The target is a *Fusobacterium* PemK/MazF family toxin from a type II toxin-antitoxin system: MVKEVIKSNENKGGAQSMAKMVEKVKKAKGKKEFLQFEVYLLKLDPTVGAEINKKRPCLIVSNSIANEGFETVWILPITSKVHNFPTRIPFLNDKEEKNYIAVDQLRVVDKGRLSKYLYTITDSEVIDEVYEKINLMLYRKK

The starting binder is a 114-residue nanobody: QVQLVESGGGLVQAGGSLRLSCAASGSISDAIRVGWYRQAPGKQRELVAAIRATGSIRYADSVKGRFTLSRDNAKNTVYLQMNSLKPEDTAVYYCNVILDKRYWGQGTQVTVSS

Predicted starting complex, target first:
């Protein structure tokens, strides 16, 4: 579920209504729910070799129930760098900029690495392609 | 900028066929996605079929086996072959191309009479 800005209907009472609104925002921020398909900014370093490094947008792909129960999440880095590799999924981000989801760079990271919520991917076609590429990477030859 | 012009819509009896075309004013070979959406009166716009950058094609469950999506990159054109049409397929059909941004055609009406 996408995190939403708090509705302003409760801001009529002046200073008291403002204080309640601020309290609701602090509670929402204080409960770090990491939902599937949310994109967070996080620092990937330290890394080695061909691993994507630096501070990057990253897509949470582990399901929301697992995310609540574990101290870690599974993420895919997002890059603007063009790469002719079938596991790089092109999409338009929240600013209508072409980005690529790097399915080949799946990582497990501690929740403490996720610093800033950026946006949520809601395009079901992008989501379905992520699922398909992860399954392809895990394909078992019988 | 890219302009999309749909054609091929019209009135058809149930069980009939129509072929929709979408001509793009520029290259669509690098598109992230090309395809068709539809919107019936009072309903939300829904995906009908799409071709991904990889060339793989996805269809809505309601049209699988009846509709065939194809494209001709040399002509910058996307086609939707619609067979075994049902009254439930009645909608405005929109061409959609995702390149540097999301482009939409003006829509073409498809009406399937019983």
């Amino acid at each position: 579920m996408v995190k939403e800005v708090i509705k302003s209907n409760e801001n009529k009472g002046g200073a008291q209504s403002m204080a309640k609104m601020v309290e609701k925002v602090k509670k929402a921020k204080g409960k770090k729910e990491f939902l599937q398909f949310e994109v967070y900014l996080l620092k990937l370093d330290p890394t080695v070799g061909a691993e994507i490094n630096k501070k990057r947008p990253c897509l949470i792909v582990s399901n929301s129930i697992a995310n609540e129960g574990f101290e870690t999440v599974w993420i895919l880095p997002i890059t603007s760098k063009v790469h002719n590799f079938p596991t790089r999924i092109p999409f338009l981000n929240d600013k209508e900029e072409k980005n690529y989801i790097a399915v080949d760079q799946l990582r497990v990271v501690d929740k403490g690495r996720l610093s800033k919520y950026l946006y949520t991917i809601t395009d079901s076609e992008v989501i379905d392609e992520v699922y398909e590429k992860i399954n392809l990477m895990l394909y078992r030859k019988k | 900028q890219v302009q999309l012009v749909e054609s091929g819509g019209g009135l058809v009896q149930a069980g009939g066929s129509l072929r929709l075309s979408c001509a793009a004013s520029g290259s669509i070979s690098d598109a992230i996605r090309v395809g068709w959406y539809r919107q019936a009166p009072g309903k939300q716009r829904e995906l009908v079929a799409a071709i991904r950058a990889t060339g793989s094609i996805r269809y809505a469950d309601s049209v699988k086996g009846r509709f065939t999506l194809s494209r001709d990159n040399a002509k910058n054109t996307v086609y939707l072959q619609m067979n075994s049409l049902k009254p439930e397929d009645t909608a405005v059909y929109y061409c959609n191309v995702i390149l540097d941004k999301r482009y939409w055609g003006q829509g073409t009406q498809v009406t399937v009479s019983s």

Residues are numbered sequentially along each chain, not by an antibody scheme. Every structure and outcome here is computed, so a prediction, not an assay, decides how each design fares.

The site has two parts. A target strand presents Pro90, Phe91 and Leu92, with Glu96 and Lys98 nearby, while an acidic stretch runs from Asp123 into a helix bearing Glu125, Asp128, Glu129 and Glu132. The binder meets the first with Ile32 in CDR1 and Ile98 in CDR3, and the second with Arg33, Arg52, Arg58, Arg102 and framework Leu47. Each design is made from, and compared with, the best so far, called the incumbent.

In our computational screen, Ile32Leu, Ser56Phe and Ile98Thr together are predicted to weaken binding greatly. In the starting binder, Ile32 lies against target Pro90, Phe91, Leu92 and Lys98, while binder Ile98 leans on the same Leu92 and Ser56 has no lasting partner. The variant cannot be placed reliably on the target. Disturbing both hydrophobic contacts may be responsible, but no single replacement can be blamed.

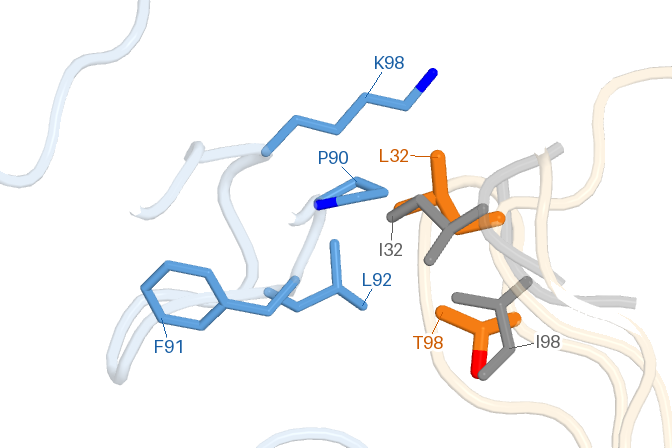
Ile32Leu and Ile98Thr, with old side chains in gray, new ones in orange, and target Pro90, Phe91, Leu92 and Lys98 in blue. Each close-up shows one of several predicted models, with close polar atoms joined by dashes; some don't hold up in repeat predictions, and the text doesn't count them.

With only Ser56Phe and Ile98Thr, predicted affinity goes down. The new Phe56 lies across target Asp128, Glu129 and Glu132, and Thr98 still reaches target Leu92, but the binder shifts. Its Arg33 trades target Asp123 for Glu125, and its Arg52 gains a hydrogen bond to the target's Pro90 backbone while losing packing on Glu129 and a salt bridge to Glu132. The new contacts apparently do not pay for the rearrangement.

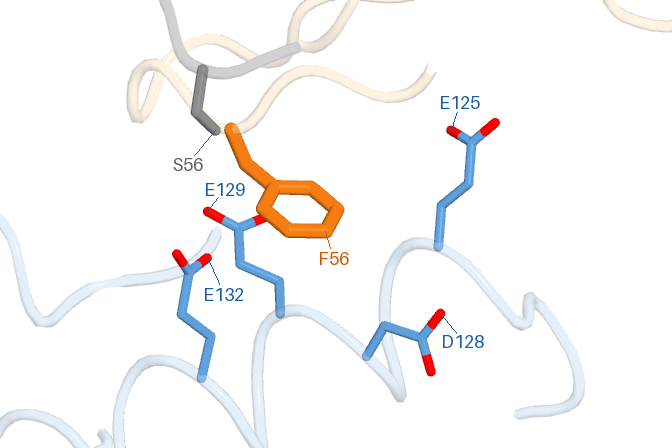
Ser56Phe beside target Glu125, Asp128, Glu129 and Glu132.

By the model's reckoning, Ala53Ser with Ser56Phe gives about as good a binder as the incumbent, which stays. Binder position 53 only grazes target Pro90 with either side chain, and this time Phe56, like the serine before it, finds no stable partner.

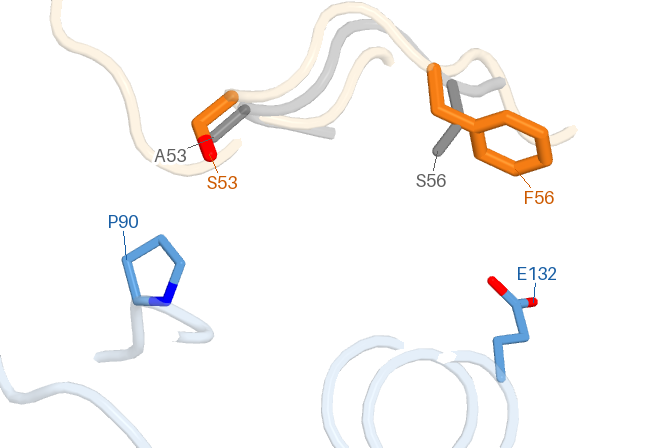
Ala53Ser and Ser56Phe with target Pro90 and Glu132.

Our model estimates that combining Arg33Gly, Ser56Phe and Ile98Thr boosts binding, and this design becomes the incumbent. Since the other two replacements lose ground on their own, Arg33Gly makes the difference in this setting. Glycine gives up the salt bridge to target Asp123 and nearly all contact with Glu125, but the binder repositions so that its Tyr37 hydrogen-bonds to that glutamate and its Ala50 rests against it. Removing a long side chain probably makes room for a closer fit.

Binder Phe56 again covers the helix, Thr98 keeps target Leu92, and Arg52 bonds to the target's Pro90 backbone. The price is the salt bridges from binder Arg52 to target Glu132 and from binder Arg58 to target Glu125.

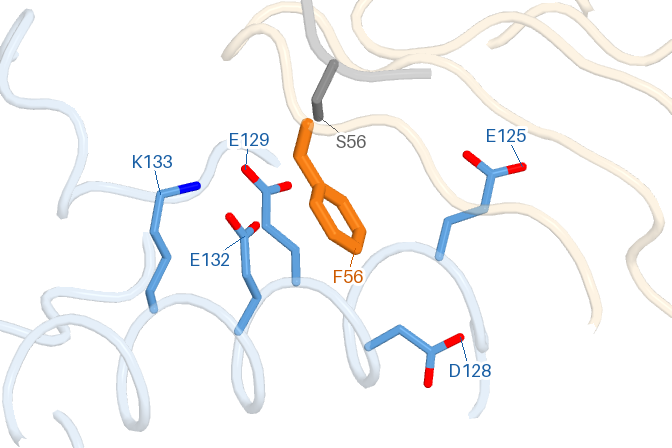
Ser56Phe with target Glu125, Asp128, Glu129, Glu132 and Lys133.

Ile32Leu with Asn96Tyr is predicted to strengthen binding, and both are carried forward. Leu32 touches the same target residues as isoleucine did. The clearer change is in CDR3, where Asn96 hardly reached target Glu125 and Tyr96 now presses against it and forms a hydrogen bond. Binder Leu47 and Lys101 pick up target Ser124 and Glu96, respectively, while binder Arg52 loses a salt bridge to Glu125. The contacts point toward the tyrosine, though the design does not isolate it.

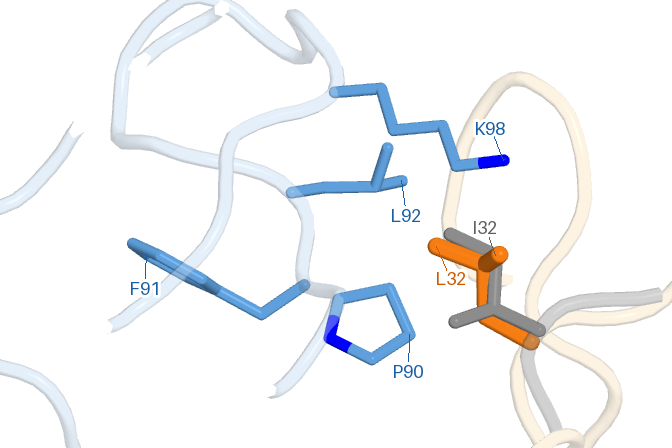
Ile32Leu among target Pro90, Phe91, Leu92 and Lys98.

For Val34Met with Arg102Asn, predicted affinity falls sharply. Neither side chain at binder position 34 holds a target contact. Arg102, however, forms salt bridges with target Asp123 and Glu125, whereas the short, neutral asparagine merely brushes Leu92. Binder Leu32 also loses target Pro90, and Lys101 loses target Glu96. Lost charge pairing is the likeliest cause, although methionine could act indirectly.

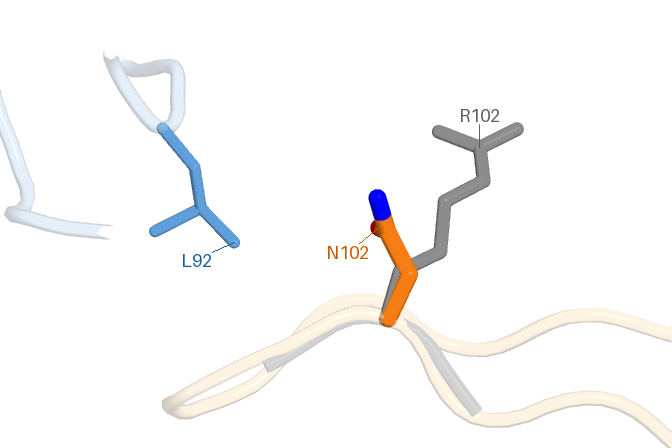
Arg102Asn near target Leu92, with the old binder laid onto the new pose.

The variant with Phe56Tyr and Tyr96Arg is, by the model's reckoning, a stronger binder, and it takes over as incumbent. Tyr56 covers the same helix residues as phenylalanine. Arg96 replaces the tyrosine's contacts with salt bridges to target Asp123 and Glu125, plausibly a better match for neighboring carboxylates. Binder Arg52 also regains its bridge to Glu125 and Thr54 bonds to target Lys133, while binder Arg102 lets go of Glu125 and Lys101 leaves target Glu96.

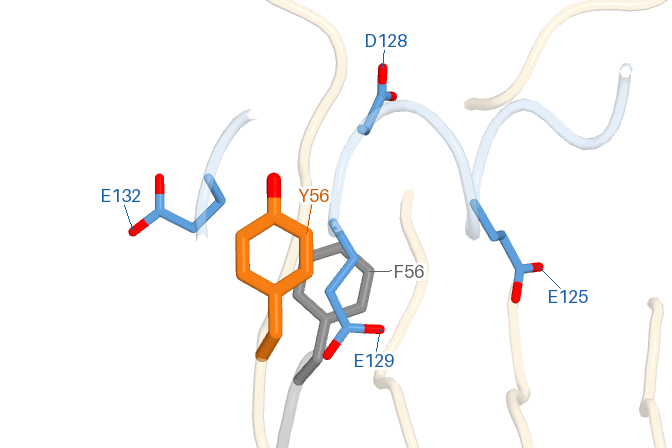
Phe56Tyr beside target Glu125, Asp128, Glu129 and Glu132.

Our model estimates that Leu32Ala, Arg52His and Thr54Tyr together diminish binding severely, leaving no dependable pose. In the incumbent, Arg52 pairs with target Glu125 and Glu129 and bonds to the Pro90 backbone, tying helix to strand, while Thr54 hydrogen-bonds to target Glu129 and Lys133. Histidine is shorter than arginine and mostly neutral, tyrosine is much bulkier than threonine, and alanine offers the hydrophobic patch little. Any of these could contribute.

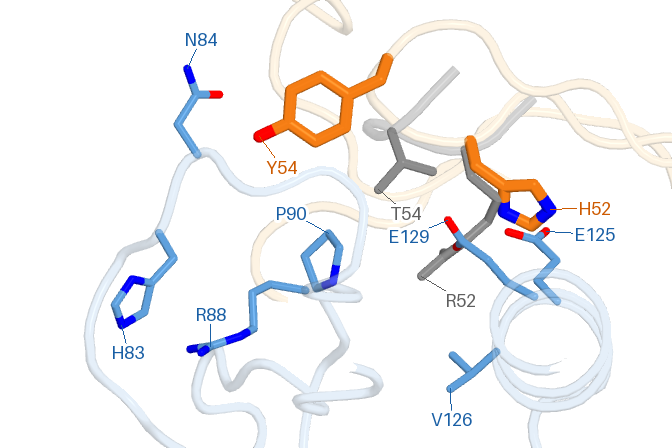
Arg52His and Thr54Tyr laid onto the earlier design's pose, near target Arg88, Pro90, Glu125 and Glu129.

In the screen, Tyr56Asn with Asp100Asn is predicted to leave binding about unchanged, so neither is kept. Asn56 gives up the ring's broad coverage but still touches target Glu129 and adds a hydrogen bond to Glu132, which may compensate. Binder position 100 only skims target Leu92 and Glu96, before and after.

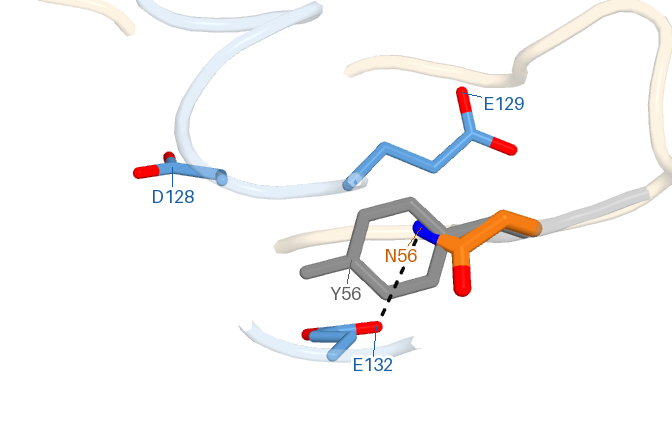
Tyr56Asn with target Asp128, Glu129 and Glu132.

Predicted affinity for the Arg52Lys and Arg96Ser variant drops steeply, and the model finds no convincing placement for it. Serine cannot reproduce Arg96's salt bridges to target Asp123 and Glu125. Lysine keeps the charge at binder position 52, but lacks the flat guanidinium group that lets arginine address several partners at once.

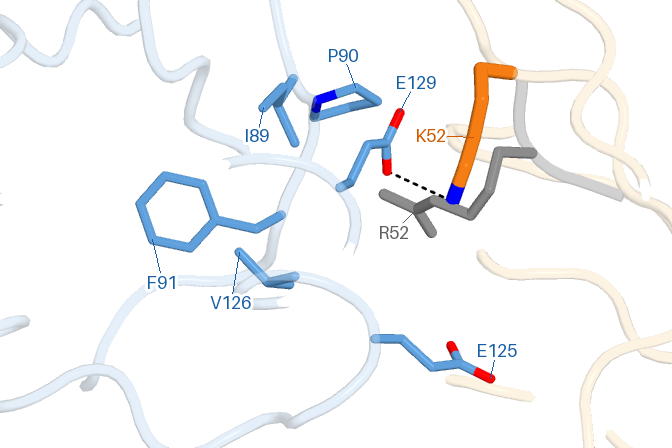
Arg52Lys amid target Ile89, Pro90, Phe91, Glu125, Val126 and Glu129.

Pairing Arg52Lys with Leu99Ile gives, by the model's reckoning, a far weaker binder, again with an uncertain pose. Binder Arg96 is intact here, and Leu99 has only a glancing contact with target Leu92 to lose. Suspicion therefore falls on the lysine, suggesting that charge alone is not enough at position 52, though isoleucine might also disturb CDR3.

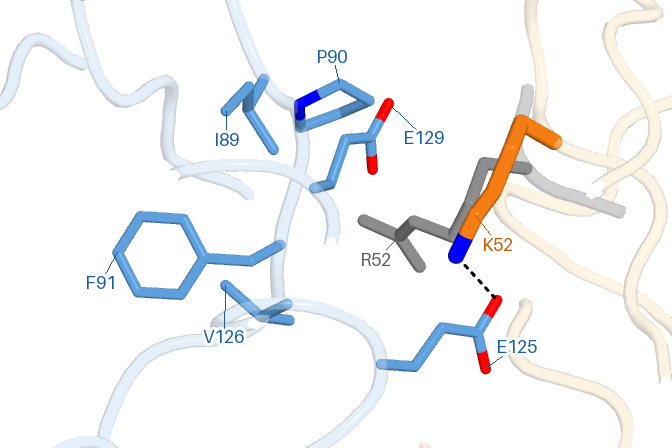
Arg52Lys with target Pro90, Glu125, Glu129 and their neighbors.

We estimate from the model that Val34Ala, Ala50Arg and Arg58Thr greatly diminish binding. No trustworthy complex emerges, so the incumbent supplies the only clues. Its Ala50 sits directly against target Glu125, where an arginine may not fit despite its attractive charge. Threonine cannot keep Arg58's salt bridge to target Asp128, while binder Val34 has little contact to lose.

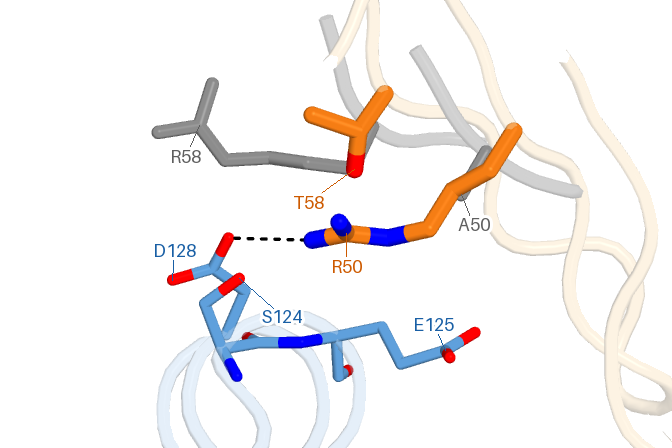
Ala50Arg and Arg58Thr near target Ser124, Glu125 and Asp128.

Arg52Lys with Thr54Lys is predicted to weaken binding drastically, and the binder again has no settled position. Besides giving up the arginine, this design puts a long, positive side chain where compact Thr54 nestles against target Pro90 and Glu129 and bonds to Lys133. Crowding or repulsion could add to the damage, but cannot be separated from the change at position 52.

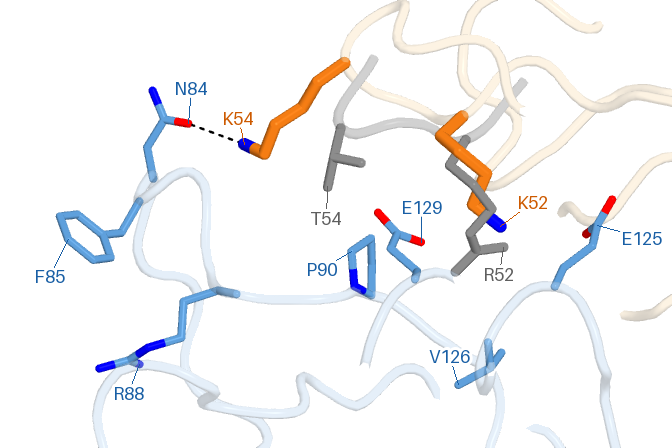
Arg52Lys and Thr54Lys near target Arg88, Pro90, Glu125 and Glu129.

With Tyr56Arg, Asp100Phe and Lys101Tyr, predicted affinity goes far down and the docking becomes unreliable. The incumbent's Tyr56 lies on acidic residues that might seem to welcome arginine, and its Asp100 and Lys101 scarcely meet target Leu92 and Glu96. These contacts do not explain so large a loss.

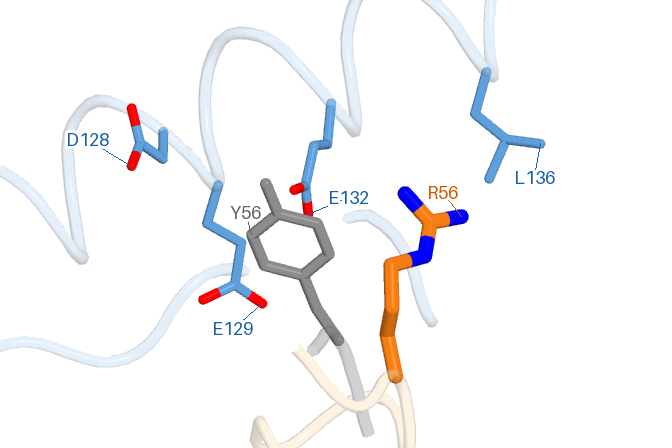
Tyr56Arg beside target Asp128, Glu129, Glu132 and Leu136.

The model rates the Leu32Ile, Ala53Phe and Arg96Ala variant a much weaker binder than the incumbent. Ile32 keeps the leucine's partners, and Phe53, for all its bulk, still only grazes target Pro90. Ala96, though, loses the salt bridges to target Asp123 and Glu125. That is probably the main cost, even with binder Arg102 stepping in to pair with Glu125. Binder Leu47 also slips off target Ser124.

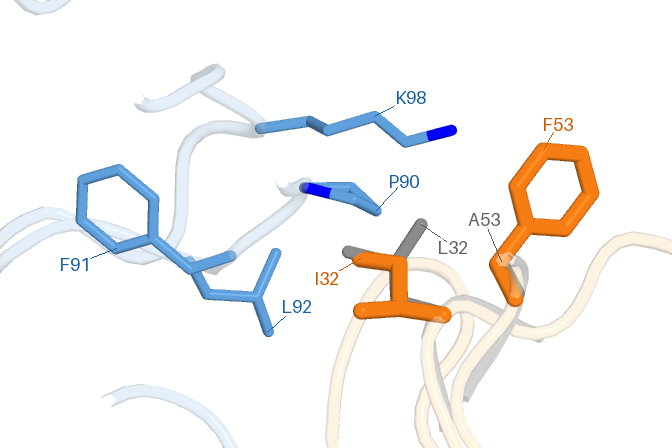
Leu32Ile and Ala53Phe with target Pro90, Phe91, Leu92 and Lys98.

Our model estimates that Thr54Glu with Leu99Val diminishes binding. Where Thr54 hydrogen-bonded to target Glu129, Glu54 brings a like charge close to it, which suggests repulsion. Binder Tyr56 comes off the helix as well, although Arg58 gains contacts with target Glu129 and Glu132. Binder position 99 remains at the fringe of target Leu92.

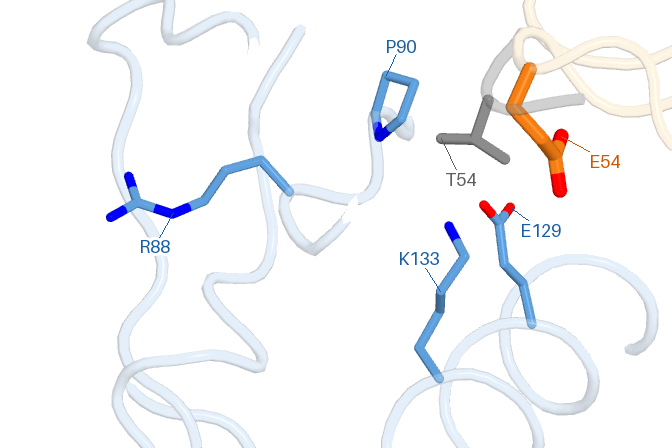
Thr54Glu among target Arg88, Pro90, Glu129 and Lys133.

In the screen, Leu32Ile with Tyr56Thr is predicted to leave binding much the same, and the incumbent stands. Ile32 occupies the same patch as leucine. Thr56 loses target Asp128 but still lies against Glu129 and Glu132, and it hydrogen-bonds to Glu129 and Lys133 as binder Thr54 releases that lysine. Polar contacts again seem able to substitute for the ring.

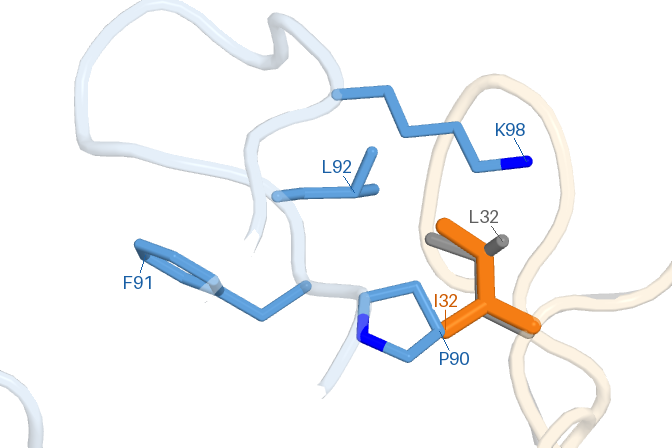
Leu32Ile against target Pro90, Phe91, Leu92 and Lys98.

For Arg52Leu with Arg58Lys, predicted affinity plunges, and no credible pose remains. Leucine can supply neither Arg52's salt bridges to target Glu125 and Glu129 nor its hydrogen bond to the Pro90 backbone. Lys58 could in principle still pair with target Asp128, so position 52 is the likelier source of the loss.

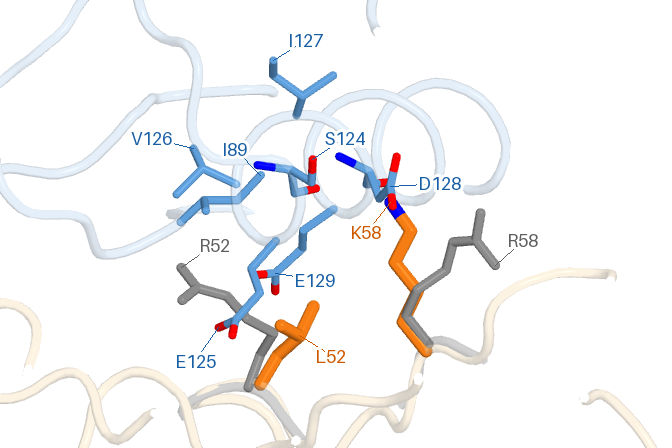
Arg52Leu and Arg58Lys laid onto the earlier design's pose, near target Glu125, Asp128 and Glu129.

The best design overall carries Ile32Leu, Arg33Gly, Ser56Tyr, Asn96Arg and Ile98Thr. It has a confidently modelled interface and is predicted to bind far better than the starting nanobody.

Its sequence is: QVQLVESGGGLVQAGGSLRLSCAASGSISDALGVGWYRQAPGKQRELVAAIRATGYIRYADSVKGRFTLSRDNAKNTVYLQMNSLKPEDTAVYYCRVTLDKRYWGQGTQVTVSS

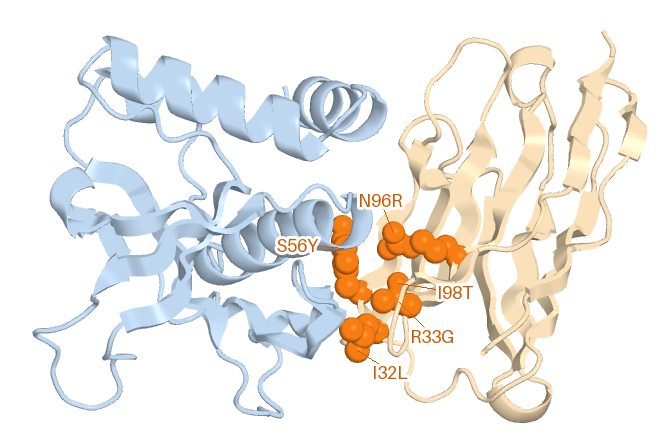
The final complex, with the target in pale blue, the binder in pale orange, and side chains that differ from the start as orange spheres.

Against this target, the predictions favor well-placed arginines facing the acidic stretch. Binder Arg52 links target Glu125 and Glu129 to the Pro90 backbone, and every design that replaces it fares far worse, even with lysine, though always alongside other replacements. Binder Arg96 pairs with target Asp123 and Glu125, Arg102 with target Asp123, and Arg58 with target Asp128, and designs lacking any of these established arginines also suffer. Space seems to matter as much as charge: around target Glu125, the favored binder has a small Gly33 and Ala50, with framework Tyr37 and Leu47 close against the helix.

On the strand, the predictions favor leucine or isoleucine at binder position 32, with Thr98 resting on target Leu92. Binder position 54 appears to suit a compact, neutral hydrogen-bonding residue such as threonine, while position 56 is more forgiving, accepting tyrosine, asparagine or threonine. They argue against an acid next to target Glu129, bulky residues at binder positions 50 and 54, and adding positive charge merely because the surface opposite is acidic.